The target is UPF0250 protein GCM10007876_29280, from Oceanospirillaceae.

Target sequence: MQNQEPPKIEFPCPGYPIKVLGENAHDFQDFVIETLRGLMPEDDIDLLGMRSAPSRNGRFLSITVKIVAQSEGHLSTIHETFMSSSRVRMVL

Starting antibody Fv, numbered sequentially along each chain: VH: QVQLQQSGAELVRPGTSVKISCKASGYTFTAYNMGWVKQRPGHGLEWIGDIDPFFGTANYNEKFKGKATLTADTSSSTAYMQLSSLTSEDSAVYFCATTRKNRLYWGQGTTLTVSS VL: DIQMTQSSSSFSVSLGDRTTITCKASEDIGSQLAWFQQKPGNAPRLLISGASNLQTGVPSRFSGSGSGKDYTLSITSLQTEDVATYYCQQNFLEPPTFGGGTKLEIK

Structure prediction before any mutation:
Amino acid sequence: MQNQEPPKIEFPCPGYPIKVLGENAHDFQDFVIETLRGLMPEDDIDLLGMRSAPSRNGRFLSITVKIVAQSEGHLSTIHETFMSSSRVRMVL
Amino acid sequence: QVQLQQSGAELVRPGTSVKISCKASGYTFTAYNMGWVKQRPGHGLEWIGDIDPFFGTANYNEKFKGKATLTADTSSSTAYMQLSSLTSEDSAVYFCATTRKNRLYWGQGTTLTVSS
Amino acid sequence: DIQMTQSSSSFSVSLGDRTTITCKASEDIGSQLAWFQQKPGNAPRLLISGASNLQTGVPSRFSGSGSGKDYTLSITSLQTEDVATYYCQQNFLEPPTFGGGTKLEIK
Repeated sequence: MQNQEPPKIEFPCPGYPIKVLGENAHDFQDFVIETLRGLMPEDDIDLLGMRSAPSRNGRFLSITVKIVAQSEGHLSTIHETFMSSSRVRMVL
Repeated sequence: QVQLQQSGAELVRPGTSVKISCKASGYTFTAYNMGWVKQRPGHGLEWIGDIDPFFGTANYNEKFKGKATLTADTSSSTAYMQLSSLTSEDSAVYFCATTRKNRLYWGQGTTLTVSS
Repeated sequence: DIQMTQSSSSFSVSLGDRTTITCKASEDIGSQLAWFQQKPGNAPRLLISGASNLQTGVPSRFSGSGSGKDYTLSITSLQTEDVATYYCQQNFLEPPTFGGGTKLEIK
């Protein structure tokens, strides 16, 4: 039995992946983008690399986007901000 | 300056495997995903998948699962795509690409010819 | 998968003319559409993202518009360097998918 240790994260961390699972709506990507714009400069959001995938049964949309994370506190704020919305089911 | 340098053209027989490389320079390799695109003559463009070099995790177009395997070597800043069980349908130009600071960068392309 | 259709595979245009290239998605893609230019022997070049956002370094004679399922790329005052194949791509849902391409030729 051996667990792989995750890579150590130093801040600021460019390319930090955020996954947001939530409402399968055509404007959900825009919601995620606008939420991130309220939490960091636009250049810190990889808009061109953003990916969306439907859940298996189509009820949800999973948005994956890479950002520049500034600190553990910054990540906590991002998580809390997304989770405060009824449109968001999970943030990873 | 961002640069993606791909390995050279390949001529291979059906049923074999090939591994195409994409060496990155001018940016932090682990911070940005590396995508791969197939272009057959007259058939346009198809997204194969991408790899997150930091975590080593790949995400594939379902059409290419079992055909393509994406890996990355962080020590050499090189992404790889292995194509297996080659057929004539795999003859194409393959590009690597990455986004950084909302700019898109491409490798020069690698021509694969699968000849019977 | 979301199917992207470019109804014209090619057409000839005169220098200086205005031309448009159309792209239709099989479902609403929320304006998550890109336009690429590709010349023979080269990798594709991103011209427009998000249906209408012109990329840095792309001439202002290029513009994009549309919403829902229907999108257009406009080129005003066509130049010789605009001879190329143009692809649309949706990046709303995985897998991102491309249109079949539209080749512009000079009359």

Every structure and outcome here is a computed view of the interface, not a lab measurement.

Which way does heavy A31L shift affinity? In the starting design, our first reference, this CDR-H1 alanine rests against the target's P14. Predicted affinity drops sharply. The leucine variant has no reliable modelled pose, so its contacts can't be read, though the spot may be too tight for a larger side chain.

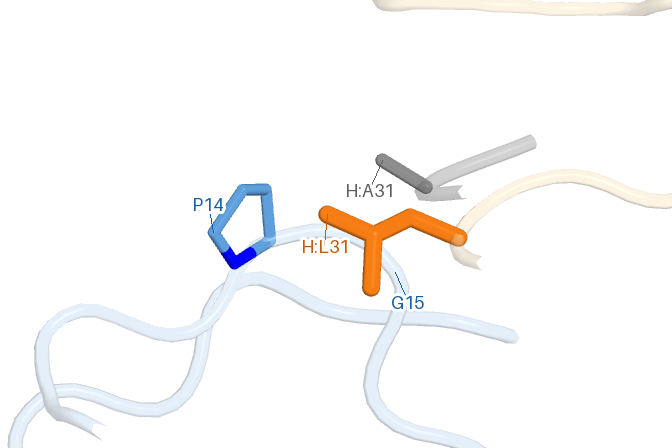
Heavy A31L near target P14 and G15, with the old side chain gray, the new one orange and target residues blue. Only one of the repeated predictions is pictured each time, with dashes for its possible hydrogen bonds; the discussion ignores those that don't recur across predictions.

Would we regret ordering heavy Y32S, which replaces a CDR-H1 tyrosine with no consistent target contact? No, predicted binding improves, and the edit joins the reference. The serine only grazes target K66, while heavy N102 trades a hydrogen bond to the target backbone at L48 for one at E42. Removing the ring may let neighboring loops settle differently.

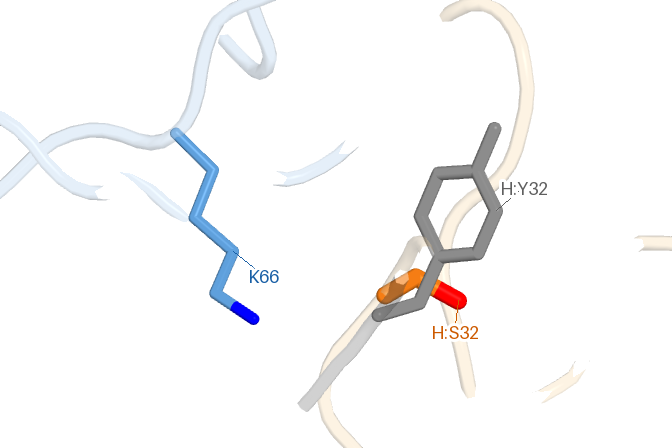
Heavy Y32S with target K66.

Does binding go down after heavy T99S? This CDR-H3 threonine hydrogen-bonds to target D46 and leans on L48. Predicted binding goes up instead, and the edit is kept. Serine preserves both contacts. Light N91 gains a hydrogen bond to target R51 and light F92 engages target Q29, although light E94 loses a salt bridge to R51. Shedding a methyl while keeping the hydroxyl may ease the fit.

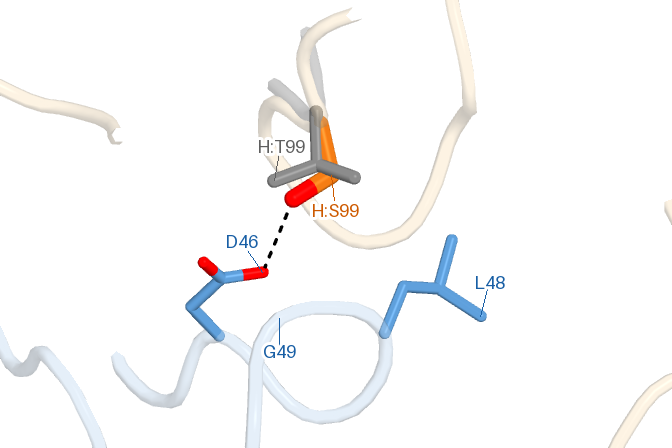
Heavy T99S with target D46, L48 and G49.

Where does affinity move with heavy N102Q plus light P96L? The CDR-H3 asparagine hydrogen-bonds to the target backbone at I45 and L47, and the CDR-L3 proline just brushes target R51. Predicted affinity rises, so both edits enter the reference. The longer glutamine bonds to the backbone of target E42, and the leucine packs against R51, which loses its bond to light N91. The backbones of heavy T30 and light D28 gain bonds to target K66 and H26, respectively. This trial alone can't divide the credit.

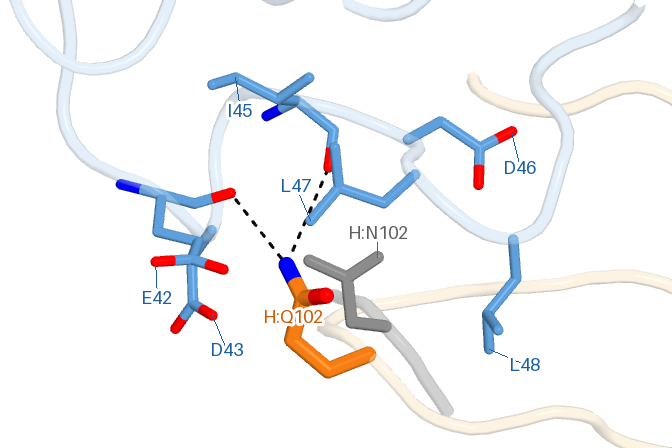
Heavy N102Q with target E42, I45, L47 and their neighbors.

Is heavy Q102M, which replaces the glutamine bonded to target E42, an edit we'd regret? Not really: predicted binding is about the same, and the reference stands. Methionine lies against target L47 and L48, while light-chain contacts with target D30 and A53 disappear. Hydrophobic packing may roughly repay what is lost.

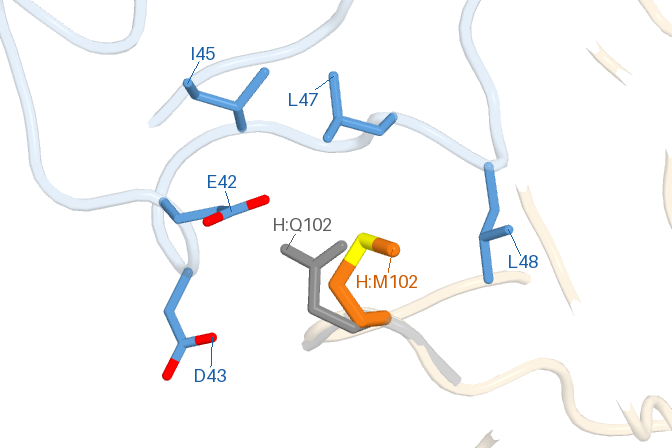
Heavy Q102M with target E42, L47, L48 and their neighbors.

Does heavy D52N lower binding? This CDR-H2 aspartate sits against target K66 and forms a salt bridge with it. Yes, predicted binding falls steeply, and the aspartate stays. Asparagine still hydrogen-bonds to K66, but heavy F54 and F55 lose their hold on target P7, and F54 also leaves I9. Since the two side chains are similar in size, the charge probably anchors this loop.

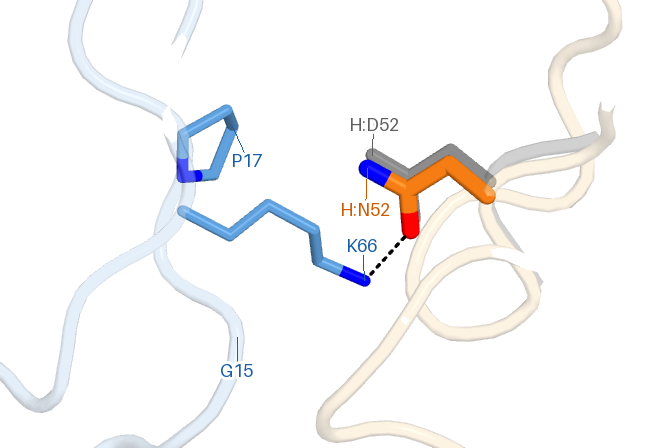
Heavy D52N with target G15, P17 and K66.

In which direction does light D28L push affinity? The CDR-L1 aspartate touches target H26 and hydrogen-bonds to it through its own backbone. Neither: predicted affinity is about level, and the edit isn't kept. Leucine retains the packing without the hydrogen bond, and light Q32 loses its bond to target D30. A charge seems unnecessary here.

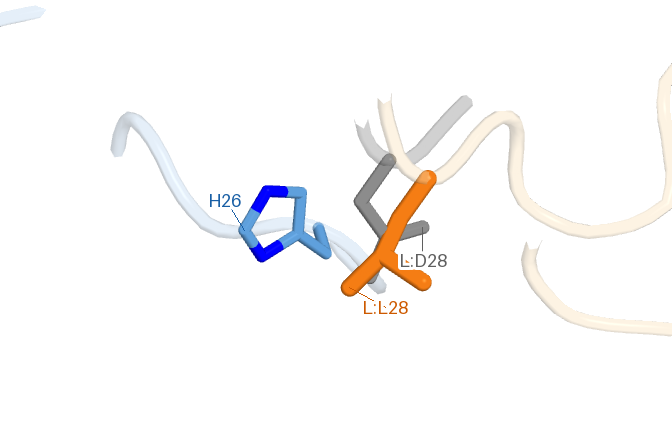
Light D28L with target H26.

Would we be sorry to order heavy G56Q, at a CDR-H2 glycine with no lasting target contact? Not really, as computed binding hardly changes, and the reference stays. Glutamine finds no steady partner either, which suggests this position lies outside the working interface.

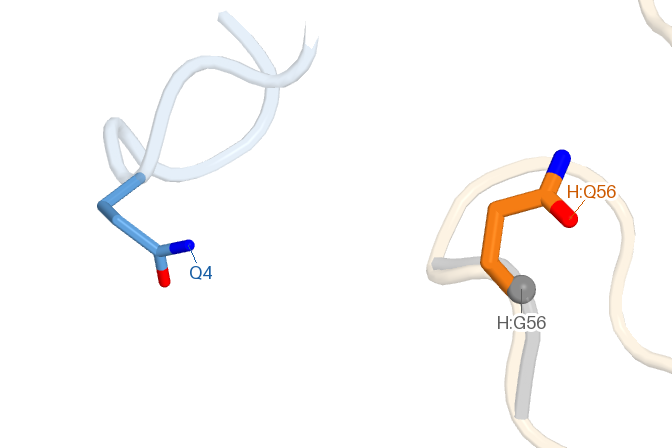
Heavy G56Q with target Q4.

Does binding fall with heavy D50E and light N91E together? The CDR-H2 aspartate forms a salt bridge with target R51, and the CDR-L3 asparagine bonds to the backbone of target M50. Yes, predicted binding weakens, and neither edit is kept. Heavy E50 retains the bridge, but light E91 gives up M50 and only skims target Q29. Other light-chain contacts with target Q29, D30 and S52 are also lost. That loosening may explain the result, but either edit could be responsible.

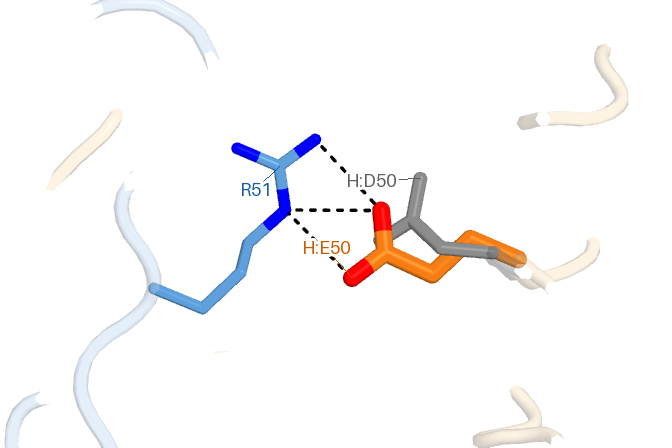
Heavy D50E with target R51.

How does affinity respond to heavy N33G plus light F92L? The CDR-H1 asparagine touches and hydrogen-bonds to target K66. The CDR-L3 phenylalanine rests on target H26, while its backbone bonds to Q29 and S52. Predicted affinity drops, leaving the reference unchanged. Glycine scarcely reaches K66, which also loses its bond to heavy T30, and leucine keeps only the Q29 bond. Both sites give up contacts, so the cost can't be assigned to one.

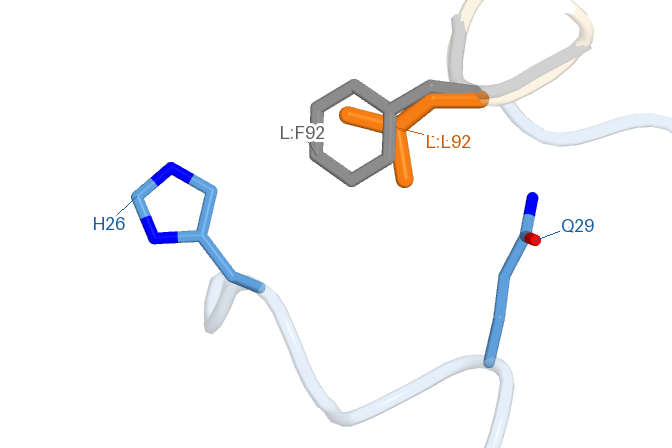
Light F92L with target H26 and Q29.

Would we regret pairing heavy D52N with light F92I? These replace the aspartate bridging to target K66 and the ring against target H26. Probably: predicted binding is far worse, and the pair is dropped. Asparagine again offers K66 only a hydrogen bond, isoleucine keeps just the backbone bond to target S52, and heavy F54 leaves target I9. Heavy D52N caused a large predicted loss alone, so this says little about isoleucine.

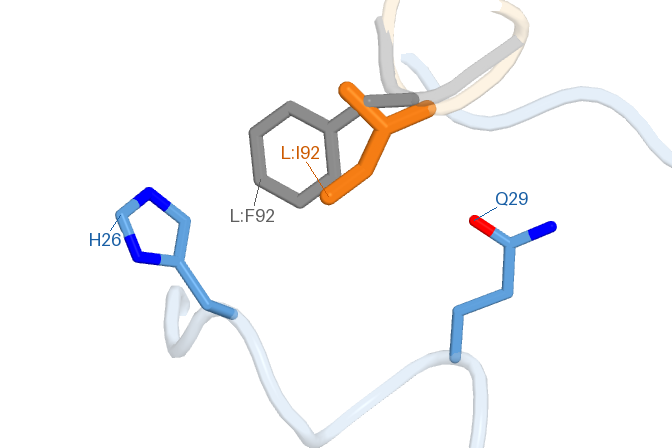
Light F92I with target H26 and Q29.

Does binding decline after heavy L104A, at a CDR-H3 leucine in only glancing contact with target L48? Yes, it is predicted to decline, so leucine stays. Alanine makes a similarly faint contact, leaving the result unexplained. One possibility is that leucine supports the loop's shape or the pairing of the chains.

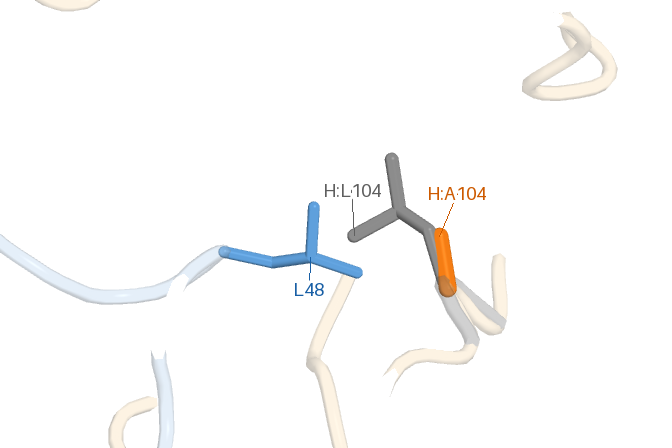
Heavy L104A with target L48.

Which way does affinity go with heavy D50T, which replaces the aspartate bridging to target R51? It is predicted to go far down, and the edit is discarded. Threonine makes no stable target contact. Light F92 loses its bond to target Q29 and light E94 its packing on S52, though heavy Q102 picks up target L47. The missing charge partner for R51 is the likeliest cause.

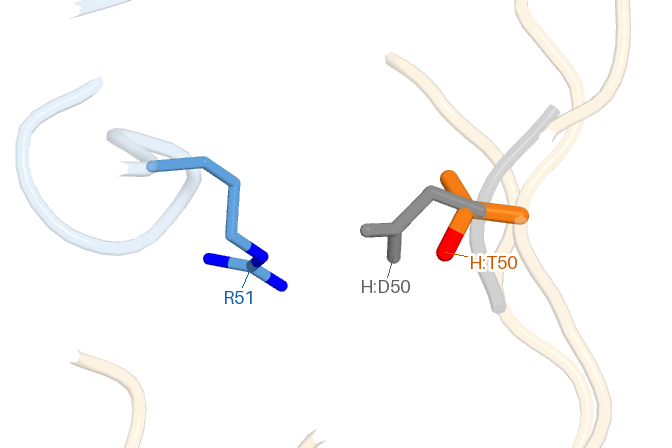
Heavy D50T with target R51.

Is heavy L104A with light L96P an order we'd regret? The heavy leucine grazes target L48, and the light one lies against target R51. Probably, since predicted binding is far worse, and the reference holds. Alanine still grazes L48, while the restored proline hardly reaches R51 and light E94 loses its packing on target S52. The loss exceeds that of heavy L104A alone, suggesting that light L96 contributes in its own right.

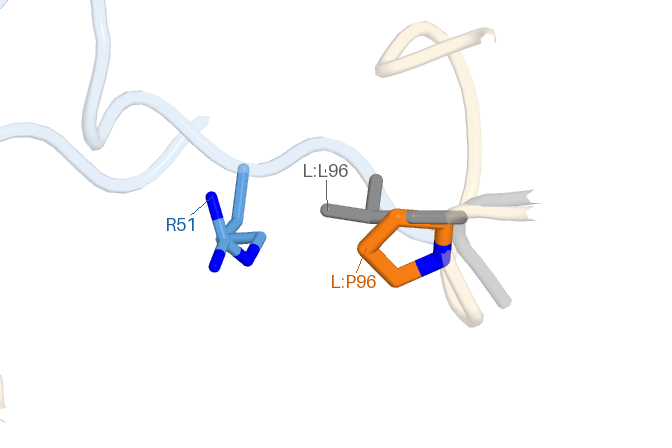
Light L96P with target R51.

Does light D28H reduce binding, given that the aspartate both touches target H26 and bonds to it through its backbone? No, predicted binding stays about level, and the reference is unchanged. Histidine, like leucine, keeps the packing without the bond, so quite different side chains seem able to serve here.

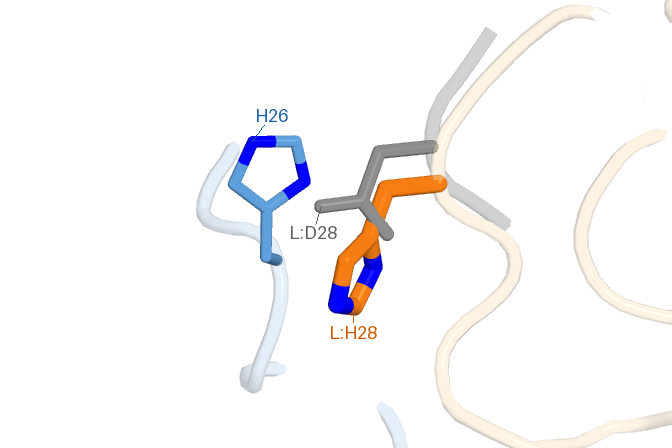
Light D28H with target H26.

The best design overall carries heavy Y32S, T99S and N102Q with light P96L. It is predicted to bind far better than the start, and its interface is modelled with confidence.

Final sequence: VH: QVQLQQSGAELVRPGTSVKISCKASGYTFTASNMGWVKQRPGHGLEWIGDIDPFFGTANYNEKFKGKATLTADTSSSTAYMQLSSLTSEDSAVYFCATSRKQRLYWGQGTTLTVSS VL: DIQMTQSSSSFSVSLGDRTTITCKASEDIGSQLAWFQQKPGNAPRLLISGASNLQTGVPSRFSGSGSGKDYTLSITSLQTEDVATYYCQQNFLEPLTFGGGTKLEIK

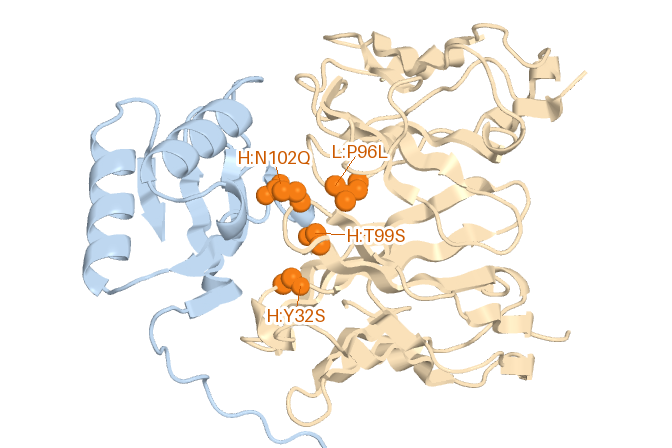
The final complex, with the target pale blue, the binder pale orange and side chains that differ from the start as orange spheres.

So what does this target want? Above all, the predictions favor acidic partners for its R51 and K66, supplied by aspartates at heavy 50 and 52. Around those salt bridges they favor packing: light L96 against target R51, and the rings of heavy F54 and F55 against target P7 and nearby residues, though neither ring was edited. Heavy N33, light N91 and light F92 look worth keeping for their hydrogen bonds and packing, on the evidence of paired edits only.

The predictions also favor small side chains at heavy 31, 32 and 99, with a hydroxyl at 99 for target D46. Heavy 102 accepts glutamine or methionine, and light 28 and heavy 56 tolerate the changes tried. The edits to avoid are those that neutralize either heavy-chain aspartate, add bulk at heavy 31 or trim heavy L104, which seems to matter despite hardly meeting the target.